Changing an antibody Fv against a Stenotrophomonas response regulator

The target is a two-component system response regulator from Stenotrophomonas, possibly just one domain of the protein. Its sequence: MSTPIRVLLVEDQEDLRELLADVIQGAGAEVRTAETANAAMALLREGYRCDVLFSDIHMPGTLSGADLASYVQRTLPEATVILASGHPRFQLAPLPAGTLFLQKPFRLNQFMELIQPRA

The binder is an antibody Fv, which starts as: VH: DVKLVESGGGLVKPGGSLKLSCAASGFTFSKYAMSWVRQTPEKRLEWVAIINYDGSEKYYSDSVKGRFTISRDNAKNTLYLQMSSLKSEDTAMYYCTRGLFPNRIIFGMDYWGQGTSVTVSS VL: DIQMTQSPASLSASVGETVTITCRASGNIKLRLAWYQQKQGKSPQLLVYNTLFMSDGVPSRFSGSGSGTQYSLKINSLQPEDFGSYYCQHLYNFPWTFGGGTKLEIK

The site includes a helical stretch of the target from D15 to A27, the loop residues P105, F106 and R107, and the helix that begins at L108. Binder residues are marked VH or VL and numbered sequentially along each chain, without an antibody numbering scheme. Each step mutates the running best, initially the starting design, and is compared with it. All structures and outcomes here are model predictions, and none comes from an experiment.

What happens with VL N50S and VL M54I? Both are in CDR-L2, where the asparagine lies against target L19 and the methionine against target R107. The design ranks better, and both mutations are carried forward. The new residues keep the same partners, while VH F101 gains target G26, VH F107 gains target D22, and VL Y49 loosens from target L108. A smaller serine and a stiffer isoleucine may let the loop settle differently, though their contributions cannot be separated.

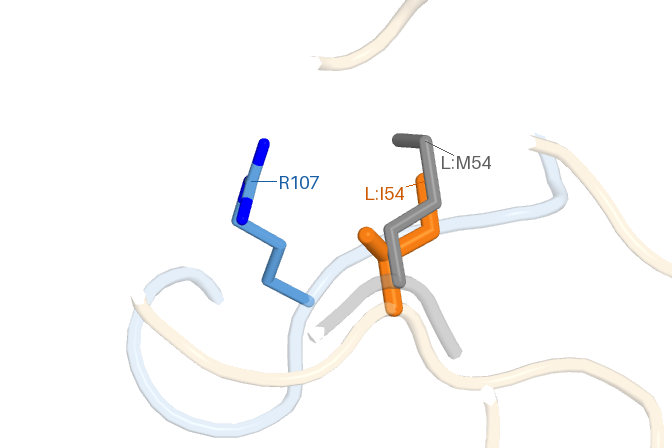
VL M54I beside target R107, with the old side chain gray, the new one orange and target residues blue, as in all the close-ups. Throughout, dashed lines are the polar contacts of just the one model drawn; only those that persist from model to model count as bonds in the text.

How does the design fare with VL L31G and VL S55G? The CDR-L1 leucine rests on target D15, L16 and L19, and the CDR-L2 serine shares a backbone hydrogen bond with target R107. Computed binding goes down sharply, and the model cannot place the binder reliably. Glycine removes the leucine's hydrophobic surface and makes both loops more flexible, either of which could explain the loss.

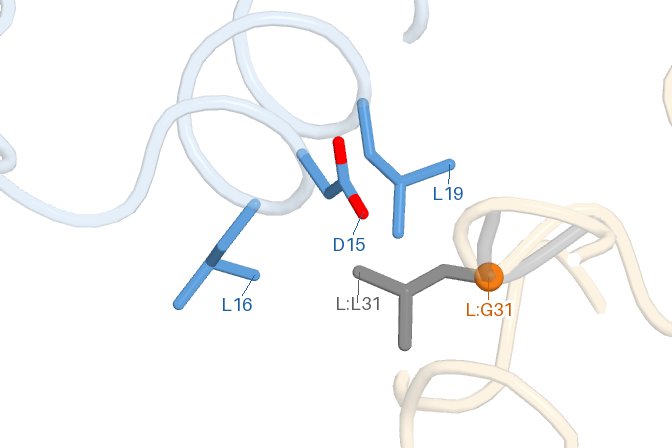
VL L31G with target D15, L16 and L19.

What do VH F101W and VL S50F do together? The CDR-H3 phenylalanine touches target G26 and L108, and the serine touches target L19. The variant ranks far worse, with no dependable binding arrangement. Both side chains grow, so crowding at either position is plausible.

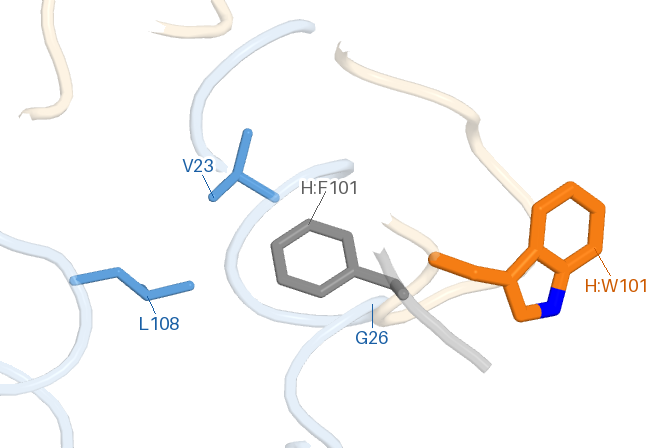
VH F101W with target V23, G26 and L108, the variant laid onto the earlier design's pose.

What comes of VH M109F with VL S50N? The methionine, in CDR-H3, has no lasting contact with the target, while the serine sits against target L19. The pair is predicted to impair binding severely, and the binder's position becomes uncertain. The starting design accommodated this asparagine, so suspicion leans toward the phenylalanine, which might disturb packing within the Fv.

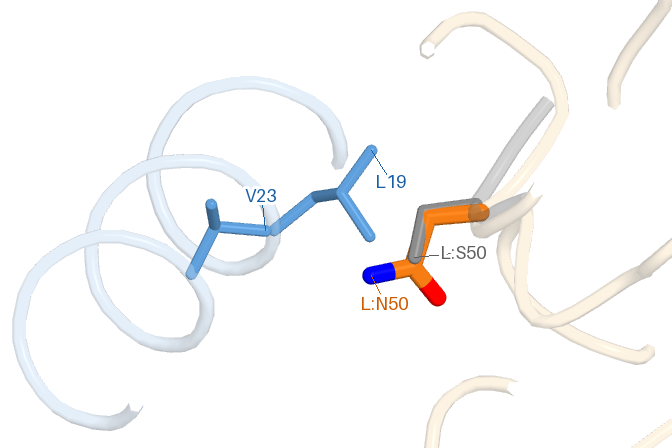
VL S50N with target L19 and V23.

What is the effect of VH F101Y and VL F53L? The VH ring meets target G26 and L108, and the VL ring, in CDR-L2, lies among target L20, V23, F106 and L108. Predicted affinity falls. The tyrosine keeps only L108, and the leucine keeps V23 and F106 but loses L20 and L108. Leucine probably fills this hydrophobic patch less fully than a broad ring, although the tyrosine may share the blame.

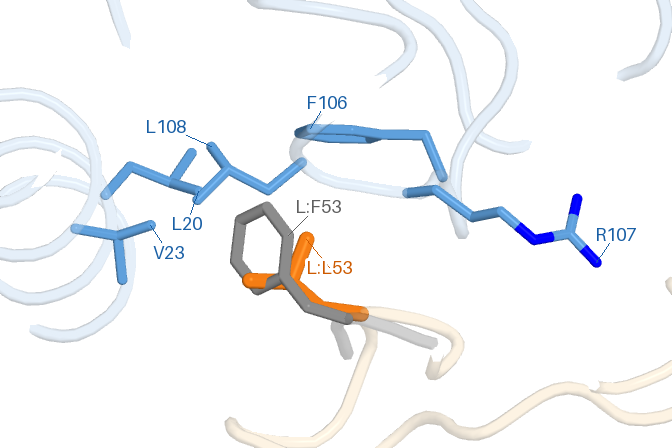
VL F53L with target L20, V23, F106, R107 and L108.

Where do VH R104Y and VL F53Y lead? The CDR-H3 arginine forms a salt bridge with target D22 and touches target G26, and the phenylalanine occupies the patch just described. The design ranks much worse, and no trustworthy complex emerges. One mutation removes a charge pair, while the other brings a hydroxyl into nonpolar surroundings where it may lack a hydrogen-bond partner. Either could be costly.

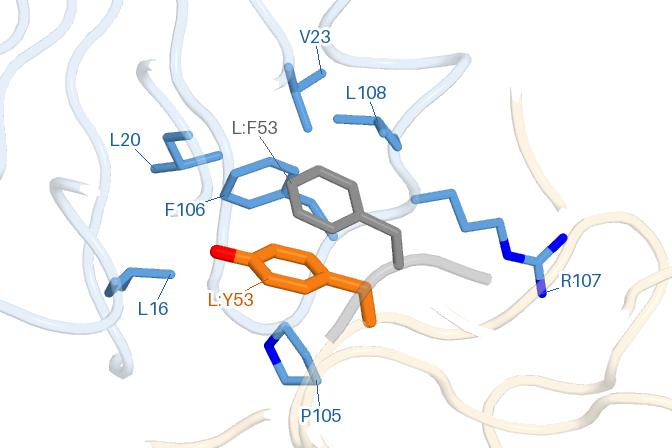
VL F53Y with target L16, L20, V23, P105, F106, R107 and L108.

How about VL R32K together with VL F53R? The CDR-L1 arginine lies along target L19 and pairs with target D22, while the phenylalanine contacts target L20, V23, F106 and L108. These mutations are expected to hurt badly, and the model finds no convincing placement. Lysine preserves the charge of VL R32, though with different geometry. The likelier problem is placing a charged arginine in a hydrophobic patch next to target R107.

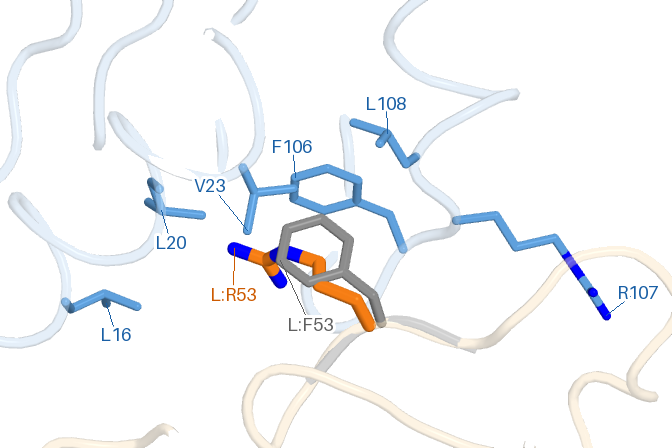
VL F53R with target L16, L20, V23, F106, R107 and L108, the variant laid onto the earlier design's pose.

What follows from VH F107L and VL Y49F? The CDR-H3 phenylalanine leans on target D22, and the framework tyrosine only grazes target V23 and L108. Computed binding stays about level, so neither mutation is kept from this step. The leucine touches V23 instead of D22, and the new phenylalanine rests on L108. Both changes may be tolerated, or small effects may cancel.

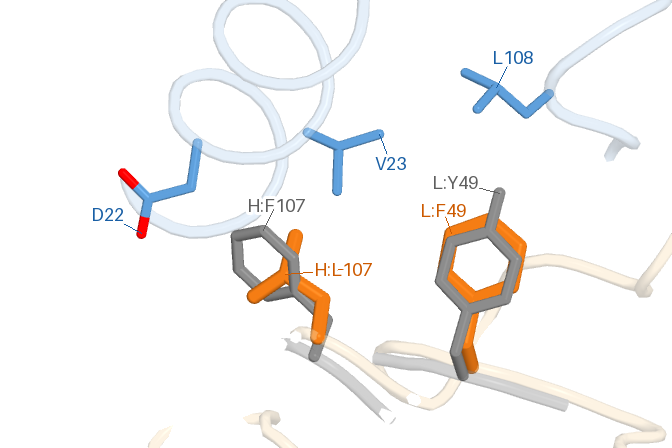
VH F107L and VL Y49F with target D22, V23 and L108.

What if VH M109F, VL S50N and VL I54M are combined? The methionine makes no regular target contact, the serine touches target L19, and the isoleucine touches target R107. Predicted affinity falls steeply, leaving the binding arrangement unresolved. This variant is simply the starting design plus VH M109F, and the starting design did have a modelled interface. That points to the phenylalanine as harmful, perhaps by shifting the base of CDR-H3.

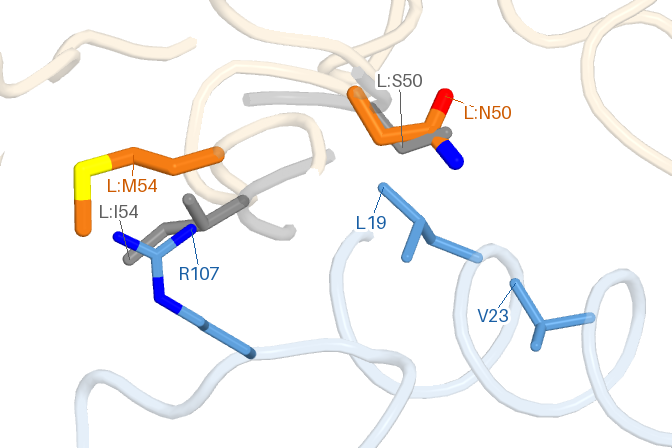
VL S50N and VL I54M with target L19, V23 and R107.

What happens when VH G99M joins VH N103G? Both are in CDR-H3, and neither old residue consistently reaches the target. The design ranks better and becomes the running best. VH M99 still makes no lasting contact, but VH G103 and VH R104 gain backbone hydrogen bonds to target D22, and VH P102 now meets target V23 and L108. Meanwhile, VH F101 leaves target G26 and L108, and VH F107 leaves D22. The loop appears to have rearranged, possibly helped by glycine's backbone freedom, though the methionine could also contribute.

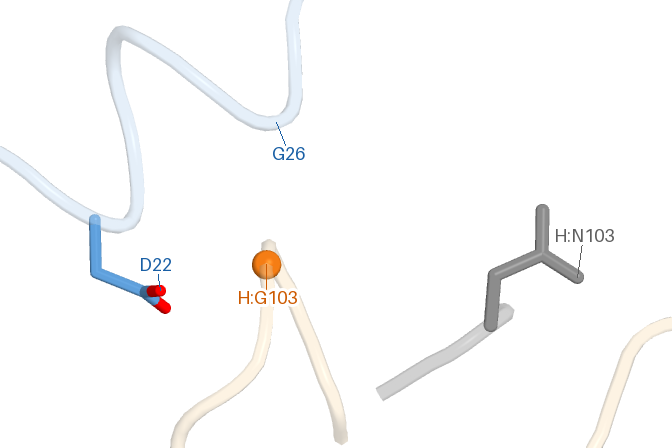
VH N103G with target D22 and G26, the old binder laid onto the new pose.

How do VH P102L, VL Y49F and VL L52I play out? The CDR-H3 proline touches target V23 and L108, the tyrosine touches L108, and the CDR-L2 leucine touches target L16. Predicted affinity rises, and all three are carried forward. VH L102 covers target V23, G26 and M112, VL F49 stays on L108, and VL I52 spans L16 and L19. Elsewhere, VH I105 gains V23, VH F107 trades target L19 for L108, and VL R32 regains its salt bridge with target D22, while VH R104 and VH I105 lose backbone hydrogen bonds to D22. Broader hydrophobic coverage is a reasonable explanation, but no single mutation can claim the credit.

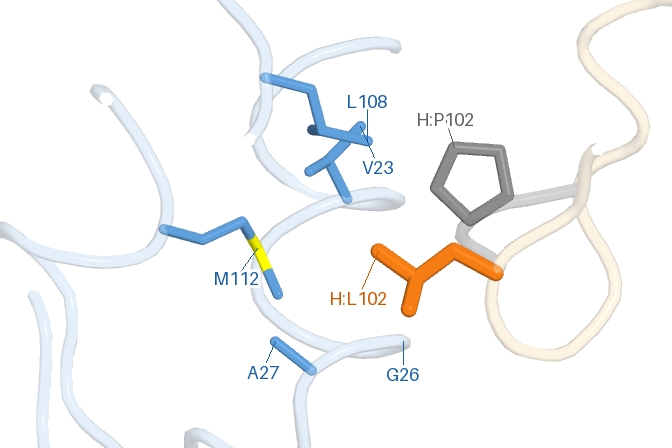
VH P102L with target V23, G26, A27, L108 and M112.

What do VH I105L and VH G108A bring? Within CDR-H3, the isoleucine lies against target D22 and V23, and the glycine has no stable target contact. The ranking hardly moves, and the running best stands. Leucine keeps the same partners and alanine gains none, suggesting that this spot accepts either branched hydrophobic side chain.

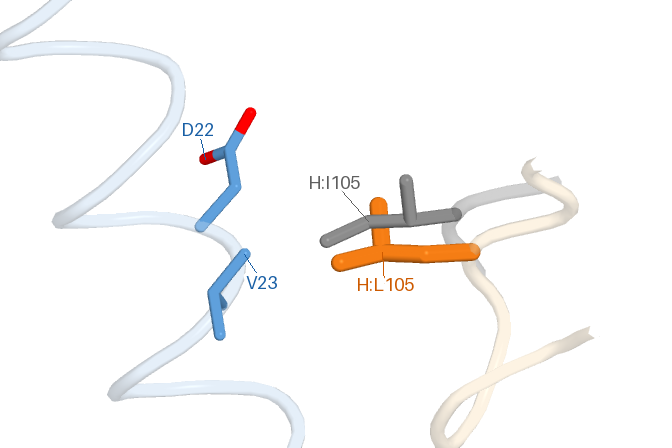
VH I105L with target D22 and V23.

What results from VL S50D and VL F53L? The serine sits against target L19, and the phenylalanine now contacts target V23, F106, R107 and L108. Computed binding goes down a long way. The aspartate stays on L19, but the leucine retains only F106. VL K30 also loses its packing against target D15, and VL I52 loses L19. An acid beside a leucine and near target D22 is probably unfavorable, and the hydrophobic patch again looks underfilled.

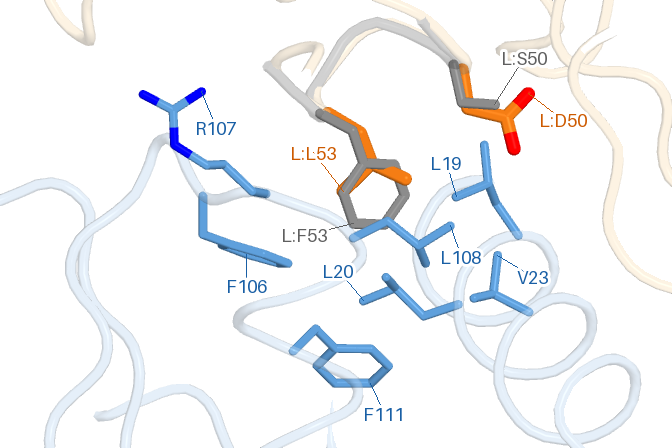
VL F53L and VL S50D with target L19, L20, V23, F106, R107, L108 and F111.

What about VH G103R, VL R32N and VL F53S? The glycine just brushes target G26, the arginine pairs with target D22, and the phenylalanine covers target V23, F106, R107 and L108. The variant ranks far worse and cannot be positioned with confidence. It restricts a flexible backbone, removes a positive charge and swaps a large ring for a small polar group, so several causes are possible.

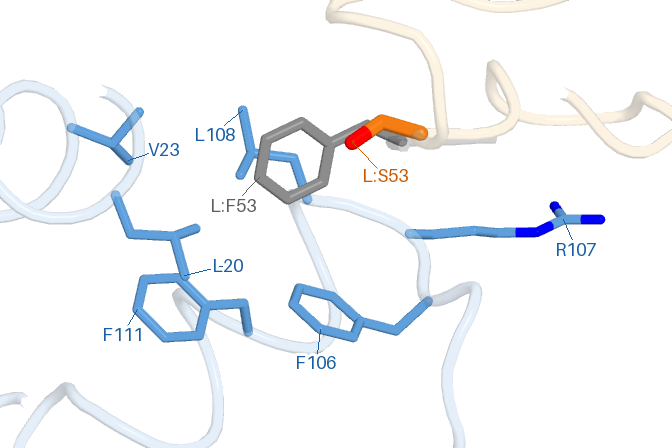
VL F53S with target L20, V23, F106, R107, L108 and F111.

How does the design respond to VH G108A and VL F94Y? Neither the CDR-H3 glycine nor the CDR-L3 phenylalanine is in regular contact with the target. Predicted affinity is essentially unchanged, and the mutations are left behind. The replacements form no lasting contacts either, consistent with modest changes outside the interface.

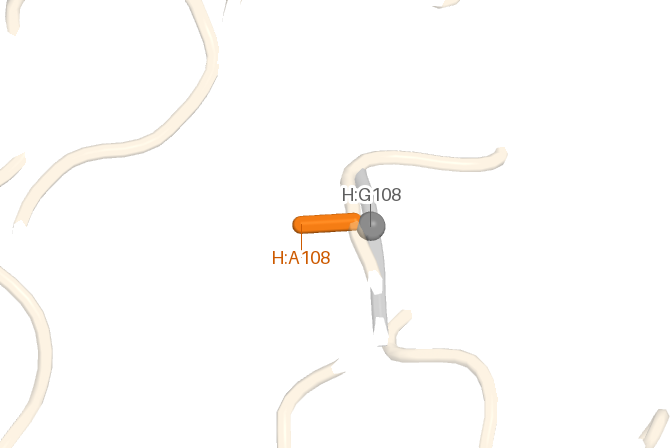
VH G108A, with no target residue close enough to be drawn.

What is the result of VL K30D, VL F53L and VL D56F? The CDR-L1 lysine touches target D15 and forms a salt bridge with target E18. The phenylalanine covers target V23, F106, R107 and L108, and the CDR-L2 aspartate lightly skims target R107 and N109. The combination is predicted to impair binding greatly, with no reliable pose. Reversing the charge beside D15 and E18 probably causes repulsion, although losing the ring or adding bulk near R107 may matter too.

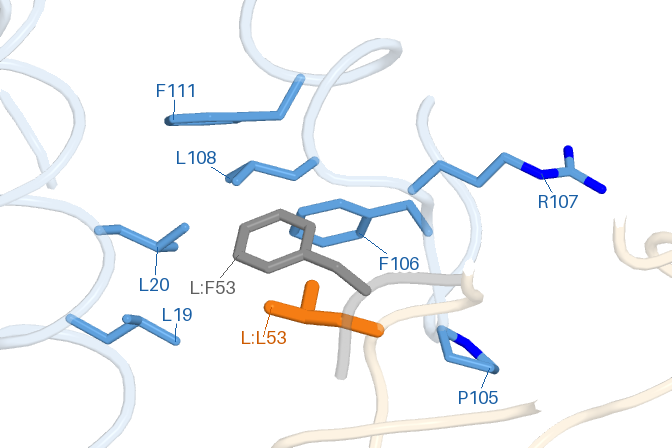
VL F53L with target L19, L20, P105, F106, R107, L108 and F111.

The overall best design carries VH G99M, P102L and N103G with VL Y49F, N50S, L52I and M54I. It ranks far better than the start, and its predicted interface is moderately confident. Its sequence: VH: DVKLVESGGGLVKPGGSLKLSCAASGFTFSKYAMSWVRQTPEKRLEWVAIINYDGSEKYYSDSVKGRFTISRDNAKNTLYLQMSSLKSEDTAMYYCTRMLFLGRIIFGMDYWGQGTSVTVSS VL: DIQMTQSPASLSASVGETVTITCRASGNIKLRLAWYQQKQGKSPQLLVFSTIFISDGVPSRFSGSGSGTQYSLKINSLQPEDFGSYYCQHLYNFPWTFGGGTKLEIK

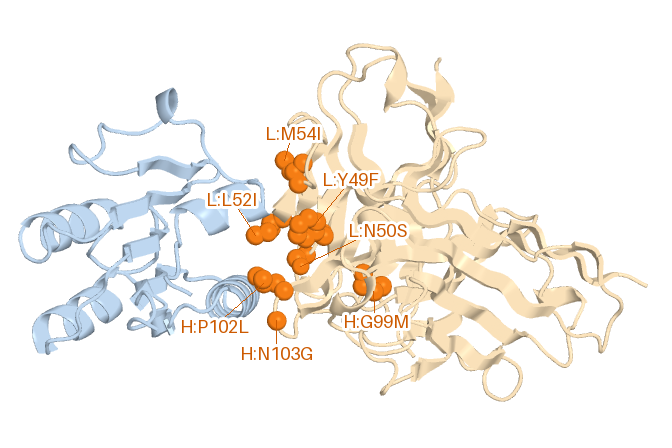
The whole final complex, with the target pale blue, the binder pale orange and side chains that differ from the start as orange spheres.

Against this target, the predictions favor broad hydrophobic coverage with positive charges beside it. VL L31 and VL I52 suit target L16 and L19, VH L102 reaches V23, G26 and M112, and isoleucine or leucine at VH 105 fits against D22 and V23. The rings of VL F49 and VH F107 meet target L108. Phenylalanine is favored at VL 53, among target V23, F106, R107 and L108: every variant replacing it ranks worse, though each also carries other mutations.

For the acidic residues, the predictions favor VL K30 facing target E18 and VL R32 facing target D22. VL I54 lies along target P105 and R107, and backbone hydrogen bonds tie it to F106 and tie VL S55 and V58 to R107. The best design also has small residues at VL 50 and VH 103. With the caution that mutations came in groups, the predictions argue against bulk or negative charge at VL 50, an acid at VL 30, glycines at VL 31 and 55, smaller or polar residues at VL 53, and phenylalanine at VH 109.